Engineer: What is the target, and where does the binder sit?

Analyst: It is the protein-export chaperone SecB from Lactobacillaceae. The site consists mostly of two loop stretches rich in nonpolar residues, with a little strand and helix alongside. All structures and outcomes here come from computation, not from experiment.

Engineer: The target sequence is: MTVLNFEGYRVTNMSYTQNDNFKKPQENLSFNPKFGVRLVTDDVNKAKVILTFASENELPFNVKVTLEGNFKYNASEDEINFGFEKLLRKNATAILFPYLRAIVSQLTTMGNEYQPLLIPAMNIGALLEKKEENNENSETK

The starting binder, a nanobody, is: QVQLQESGGGLVQAGGSLRLSCAASGSLADSLAATWYRQAPGKQREWVATMILLTQLYYASSVEGRFTLSRDNAKNTVYLQMNSLKPEDTAVYYCNLKDLDGRYWGQGTQVTVSS

Predicted complex (target, then binder):
Amino acid sequence: MTVLNFEGYRVTNMSYTQNDNFKKPQENLSFNPKFGVRLVTDDVNKAKVILTFASENELPFNVKVTLEGNFKYNASEDEINFGFEKLLRKNATAILFPYLRAIVSQLTTMGNEYQPLLIPAMNIGALLEKKEENNENSETK
Amino acid sequence: QVQLQESGGGLVQAGGSLRLSCAASGSLADSLAATWYRQAPGKQREWVATMILLTQLYYASSVEGRFTLSRDNAKNTVYLQMNSLKPEDTAVYYCNLKDLDGRYWGQGTQVTVSS
Repeated sequence: MTVLNFEGYRVTNMSYTQNDNFKKPQENLSFNPKFGVRLVTDDVNKAKVILTFASENELPFNVKVTLEGNFKYNASEDEINFGFEKLLRKNATAILFPYLRAIVSQLTTMGNEYQPLLIPAMNIGALLEKKEENNENSETK
Repeated sequence: QVQLQESGGGLVQAGGSLRLSCAASGSLADSLAATWYRQAPGKQREWVATMILLTQLYYASSVEGRFTLSRDNAKNTVYLQMNSLKPEDTAVYYCNLKDLDGRYWGQGTQVTVSS
């Protein structure tokens, strides 16, 4: 049985700028923020998960936050298989996501001009896993 | 697959109020944006109002100050409160949700404002 131990996170990027060119939606609203997750497994029992949120050019402000979470797991080499990385990515993202939500809220609050951006509690791990599979299919071959 | 059901439309006299509801079959918390559009007979569909995530609210100039968006995540419902209604607000109102996978539409609810 694999146990994922969360060992903390750090913020590796945090930016907020005003969008001087913001224009109210007129016909079709486009809001396509970037949610990204990357898994880095340098050692057998250690993983880093990098979680990114970015919103650019679609709101009165631009915001970008990147977190790096550190994890340990206790799986033998025989237990590691193709689906293990997806499960690890999903679970680590679920652990990190509340921190991302809090940081985005705090950062956008500090702008003190617009309503803070509040990301709801969503099943982001499952949604990003689906998006990751689509991107892999597009980029392979 | 998210399914949407609008309700709350009807016939109302000018100056009156209606509240439209857009109930989602899935978790509304997974949505990035919720938008109301409207379409009158013989006209193109018109953007009315958009909520991005929980707090970013935008309104078309024609409805600003009269219409208000809100949401209730426990009920998986987005609301459009329409006050000071005018005959030109007569249309079928459509709810649209956008998540990471795509956009979803409801069937629409008729709003008719008589003078």

Numbering runs sequentially along each chain, with no antibody scheme. Trial 1 is T35N/L100M. How does it rank against the start?

Analyst: Level, in the prediction. Binder position 35 in CDR1 goes from grazing target L29 to no steady contact. In CDR3, M100 keeps leucine's contact with target L127 and also reaches F35. The start remains the working design.

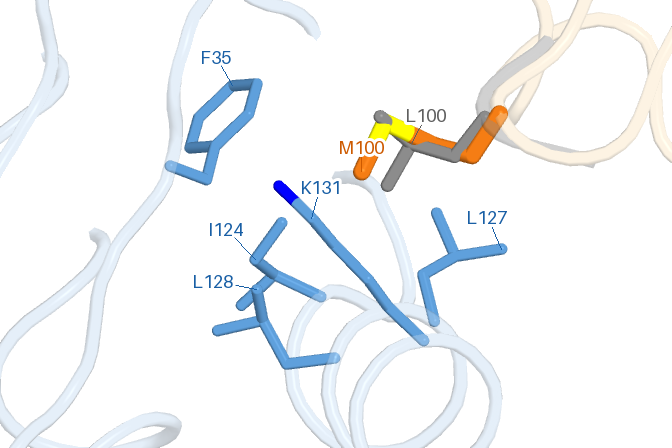
L100M near target F35 and L127, with the old side chain gray, the new one orange and target residues blue. These views use one predicted model apiece and draw its polar contacts as dashes; the description keeps to bonds found in a majority of the models.

Engineer: With L32I/I52F, would the binder hold on more firmly?

Analyst: No, far less firmly, as modelled. In CDR1, I32 keeps target P33 but loses F31. In CDR2, F52 trades target L29 for P33, and nearby binder L54 loses its backbone hydrogen bond to target L118. The ring may crowd the loop, though either mutation could be responsible.

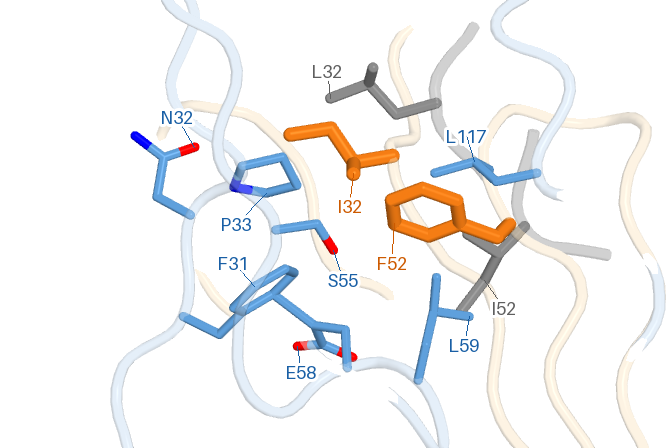
L32I/I52F near target F31, P33 and L59.

Engineer: Is D30H/I52L bad news for binding?

Analyst: It is predicted to be neither good nor bad. Binder position 30 moves its hydrogen bond from the backbone of target N123 to that of A121. L52 touches target L29, F31 and L59 just as isoleucine does, consistent with their similar size and chemistry.

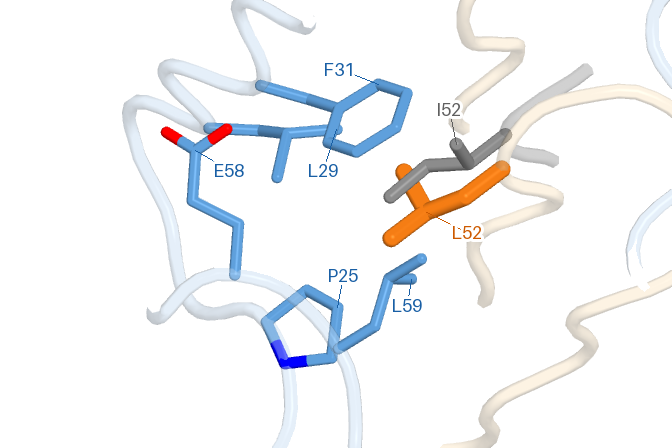
I52L near target L29, F31 and L59.

Engineer: Is binding diminished by A29F/L32F/I52K?

Analyst: Yes, predicted binding falls sharply, and no reliable complex emerges. The mutations add bulk to CDR1 and put a charge where binder I52 meets nonpolar side chains. Either could hurt.

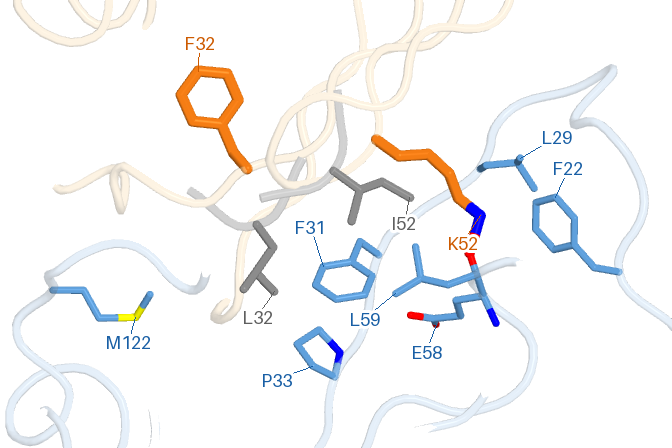
L32F/I52K near target L29, F31 and P33.

Engineer: Where does T55I/L100K rank?

Analyst: Far below the working design, with the model unsure of its placement. Isoleucine lacks the hydroxyl that lets binder T55 bond to the backbone of target P116, while lysine brings charge to the contact with target L127. Their effects can't be separated.

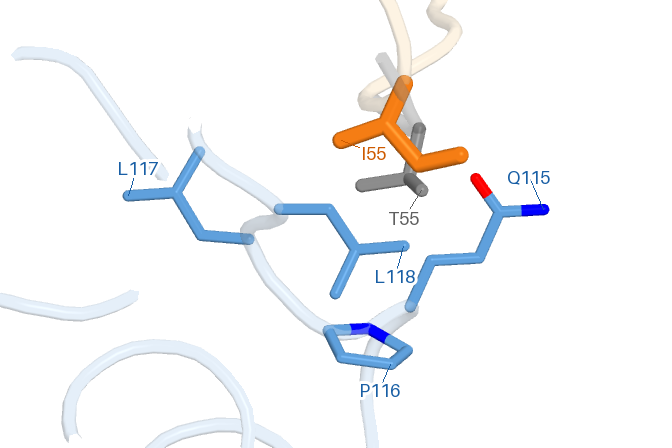
T55I near target P116 and L118.

Engineer: Would L32H give a firmer hold?

Analyst: No, a much weaker one is predicted. Histidine still touches target F31 and P33, so the contacts explain little. A polar ring may suit that greasy surface less well than leucine.

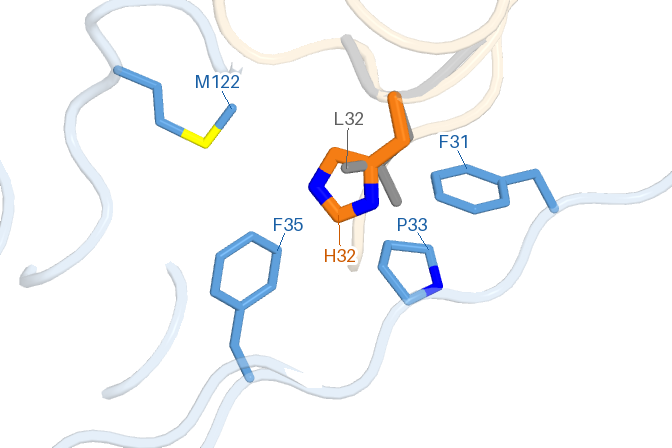
L32H near target F31 and P33.

Engineer: Is A33R/L53W bad news?

Analyst: No, the prediction is good news, and this becomes the working design. Binder L53 touches target F31, L117 and P120; tryptophan extends that to P33, F35, F53, I119 and M122, apparently filling a broad hydrophobic hollow. Binder R33 bonds to the backbone of target L29, a residue alanine merely rests against. The binder also shifts: its T35 and Y37 now hydrogen-bond to target N28, while its D30 and L32 lose contacts. Neither mutation alone can be credited.

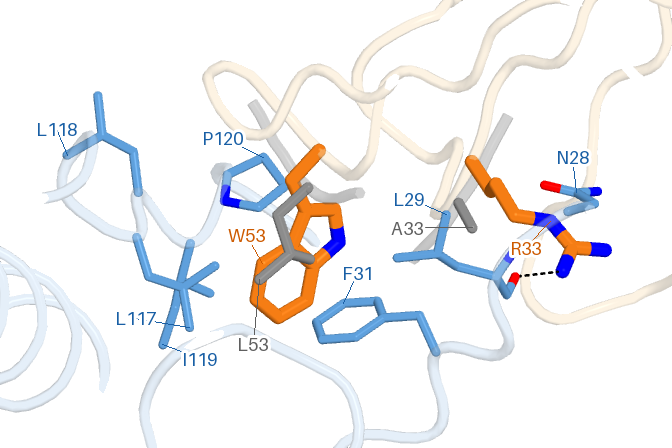
A33R/L53W near target L29, F31, L117 and P120.

Engineer: Does T55S diminish binding?

Analyst: No, computed binding is about unchanged. Serine keeps the hydroxyl and the bond to the backbone of target P116, and adds one to L118. Threonine's methyl seems dispensable, but the working design retains it.

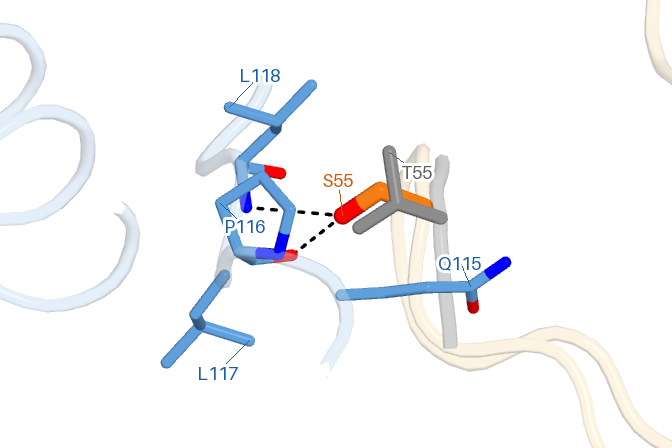
T55S near target P116 and L118.

Engineer: How does L100F rank?

Analyst: Above the working design in the prediction, so it is carried forward. Phenylalanine lies against target L127 as leucine does, and binder L32 regains target F31 and P33. The larger nonpolar ring may seat this edge of the interface better.

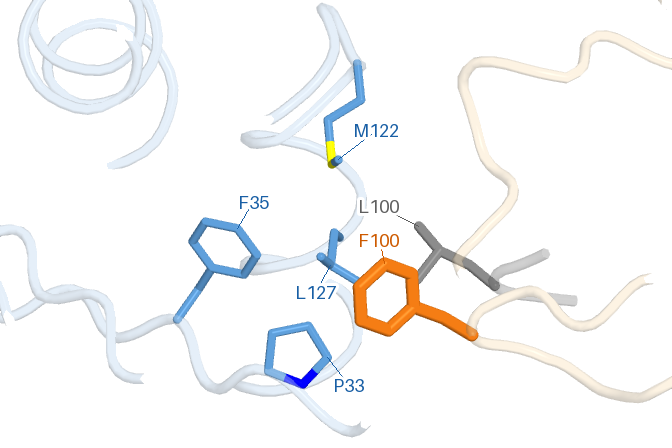
L100F near target P33, F35 and L127.

Engineer: Would L32Q/T50E/F100Y hold more firmly?

Analyst: No, it is expected to hold far less firmly. Y100 keeps target L127, but polar Q32 only brushes target F31. In CDR2, E50 loses threonine's hydrogen bond to target N28, and binder T35 loses its own. Both the nonpolar contact and the polar network suffer, so no single cause stands out.

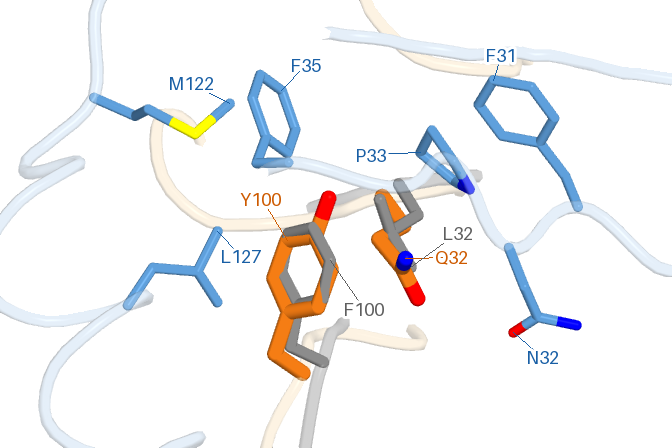
L32Q/F100Y near target F31, P33 and L127.

Engineer: What is the news on L32K/T55P/F100L?

Analyst: Very bad for predicted binding, with no dependable docking. Lysine puts charge by target F31 and P33, proline removes the hydroxyl that bonds to target P116, and leucine undoes the earlier gain at binder position 100. All may contribute.

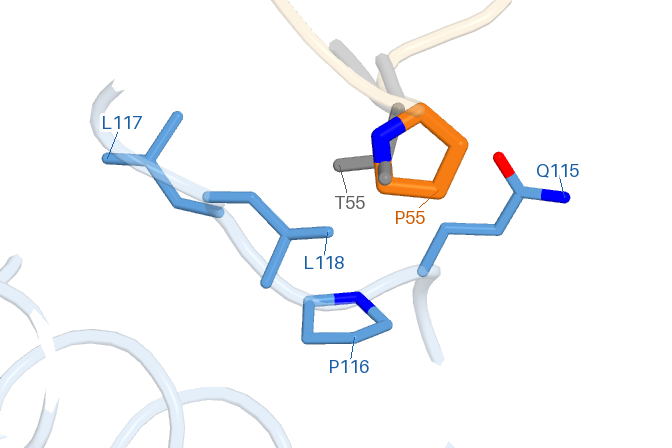
T55P near target P116 and L118.

Engineer: Is binding diminished by Q56P?

Analyst: Yes, greatly, in the model. Binder Q56 in CDR2 touches target F61 and bonds to the backbone of Q115 and P116. Proline cannot donate hydrogen bonds and only rests on Q115. Binder T35 and Y37 also lose their bonds to target N28, suggesting a wider disturbance.

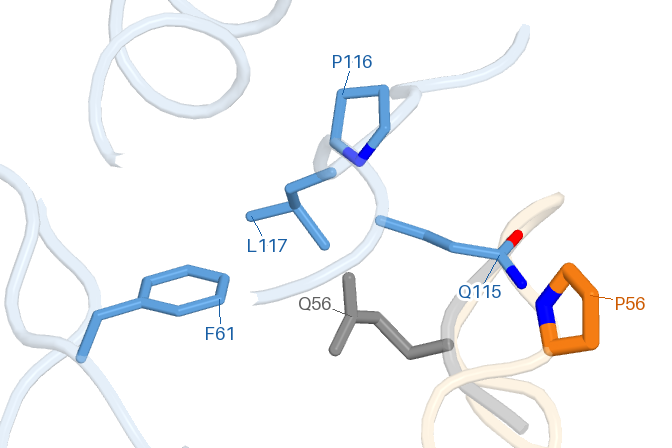
Q56P near target F61, Q115 and P116.

Engineer: Where does T55S rank now that the binder carries F100?

Analyst: Level again, as predicted binding goes. Serine once more bonds to the backbone of target P116 and L118, and the working design stays put.

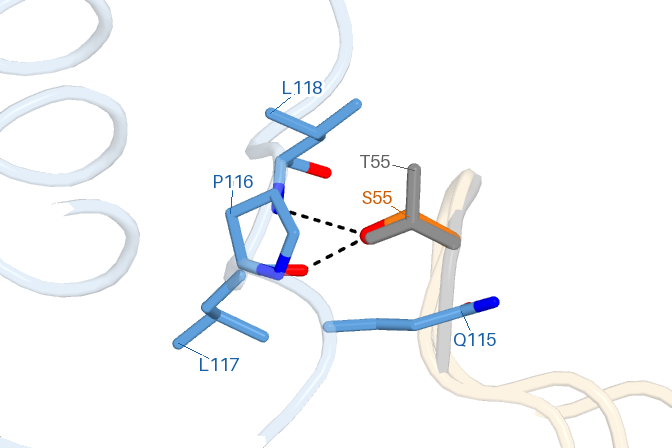
T55S beside target Q115 through L118.

Engineer: Would I52E/L54Y tighten the hold?

Analyst: No, a far looser hold is predicted, with no trustworthy arrangement. Glutamate brings charge to where binder I52 meets target L29 and F31, and tyrosine adds bulk where binder L54 meets target L118 and P120. Either might disrupt CDR2.

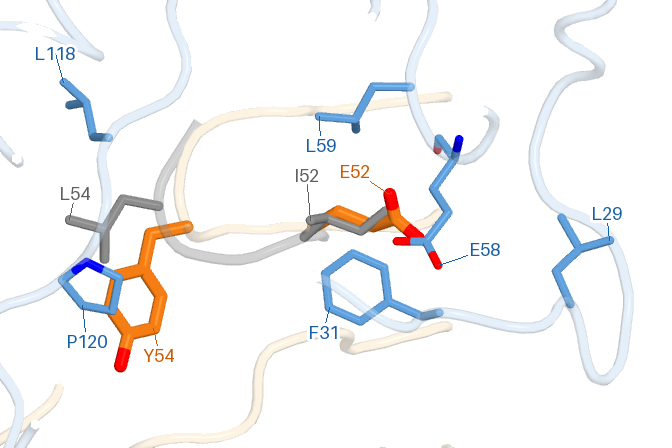
I52E/L54Y near target L29, F31, L118 and P120.

Engineer: Is Q56R bad news?

Analyst: Yes, predicted binding is worse. Arginine touches more of the target, including L59, P60 and L117, and keeps the bond to Q115's backbone, but loses the one to P116. The extra contact may not repay placing a charge among nonpolar residues.

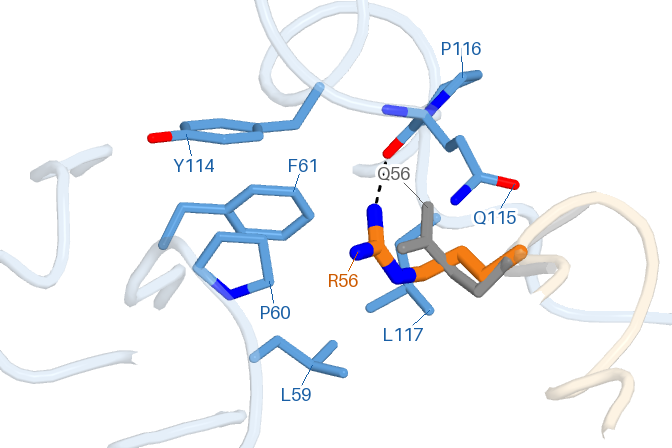
Q56R near target L59, P60, Q115 and P116.

Engineer: Does T50R diminish binding?

Analyst: Yes, severely, by computation. Arginine bonds to the backbone of target Q26 instead of to N28, and binder T35 and Y37 lose their N28 bonds too. As with glutamate here, a long charged side chain seems to upset that network.

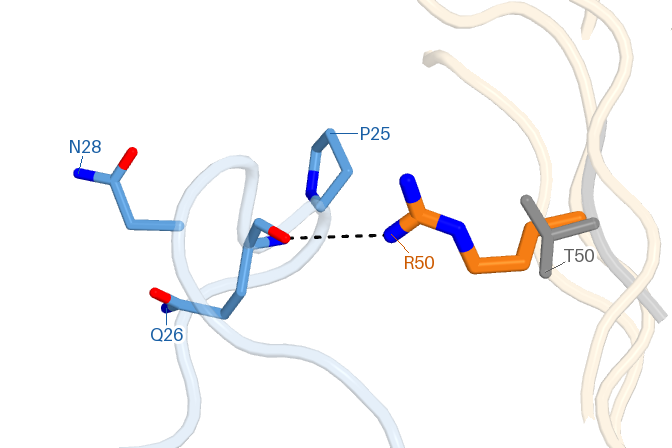
T50R near target Q26 and N28.

Engineer: How does T55S/Q56P/L57K rank?

Analyst: Higher in the prediction, making it the working design. Binder S55 keeps its bond to target P116, and P56 trades glutamine's hydrogen bonds for contact with target Q115 and L117. Position 57, previously without steady contact, now bonds through its backbone to target Q115, while binder L54 and S55 pair backbone to backbone with target L118. Alone, T55S is neutral and Q56P very harmful, so context matters: proline may help shape this version of the loop. L57K is never tried separately.

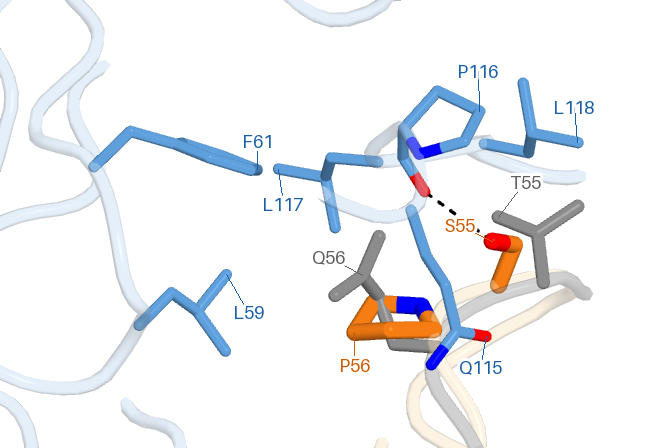
T55S/Q56P near target Q115, P116, L117 and L118.

Engineer: Would L28I/A29S hold more firmly?

Analyst: No, about as firmly, as modelled, so it is not kept. Binder position 28 in CDR1 has no steady contact either way. S29 only skims target M122, which alanine rests on, while binder D30 picks up that contact.

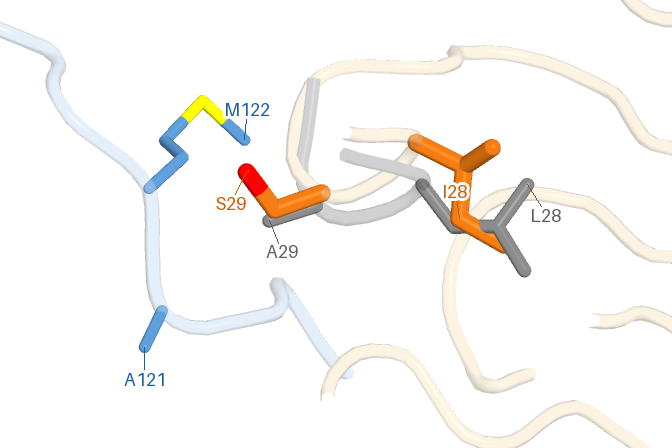
L28I/A29S near target A121 and M122.

Engineer: Which design is best overall?

Analyst: The one carrying A33R/L53W/T55S/Q56P/L57K/L100F. It is predicted to bind far better than the start, with a confidently modelled interface.

Its sequence is: QVQLQESGGGLVQAGGSLRLSCAASGSLADSLRATWYRQAPGKQREWVATMIWLSPKYYASSVEGRFTLSRDNAKNTVYLQMNSLKPEDTAVYYCNLKDFDGRYWGQGTQVTVSS

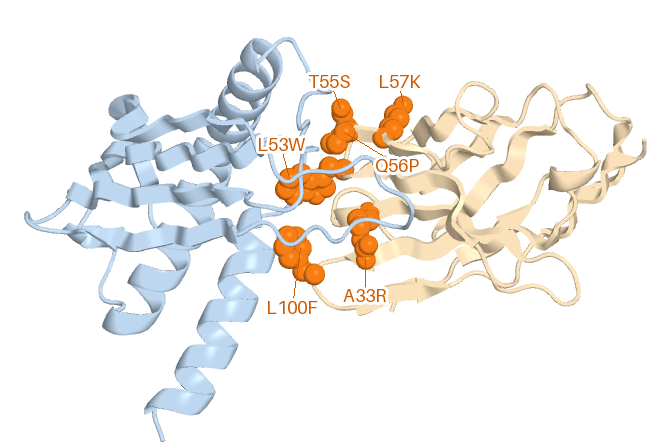
The final complex, with the target pale blue, the binder pale orange and side chains that differ from the start as orange spheres.

Engineer: What does this target want from a binder?

Analyst: The predictions favor nonpolar side chains on its hydrophobic surface: tryptophan at binder position 53, phenylalanine at 100 against target F35 and L127, leucine at 32, and isoleucine or leucine at 52 by target F31. They also favor well-placed hydrogen bonds: binder T35, Y37 and T50 around target N28, R33, introduced with W53, to the backbone of target L29, and binder positions 54 to 57 along target Q115 to L118, with a small hydroxyl side chain at 55.

They disfavor histidine at binder position 32, arginine at 50 or 56, and proline at 56 without its accompanying mutations. Charge at 32 or 52 also looks risky, though it appears only in combinations. More contacts alone do not ensure better predicted binding.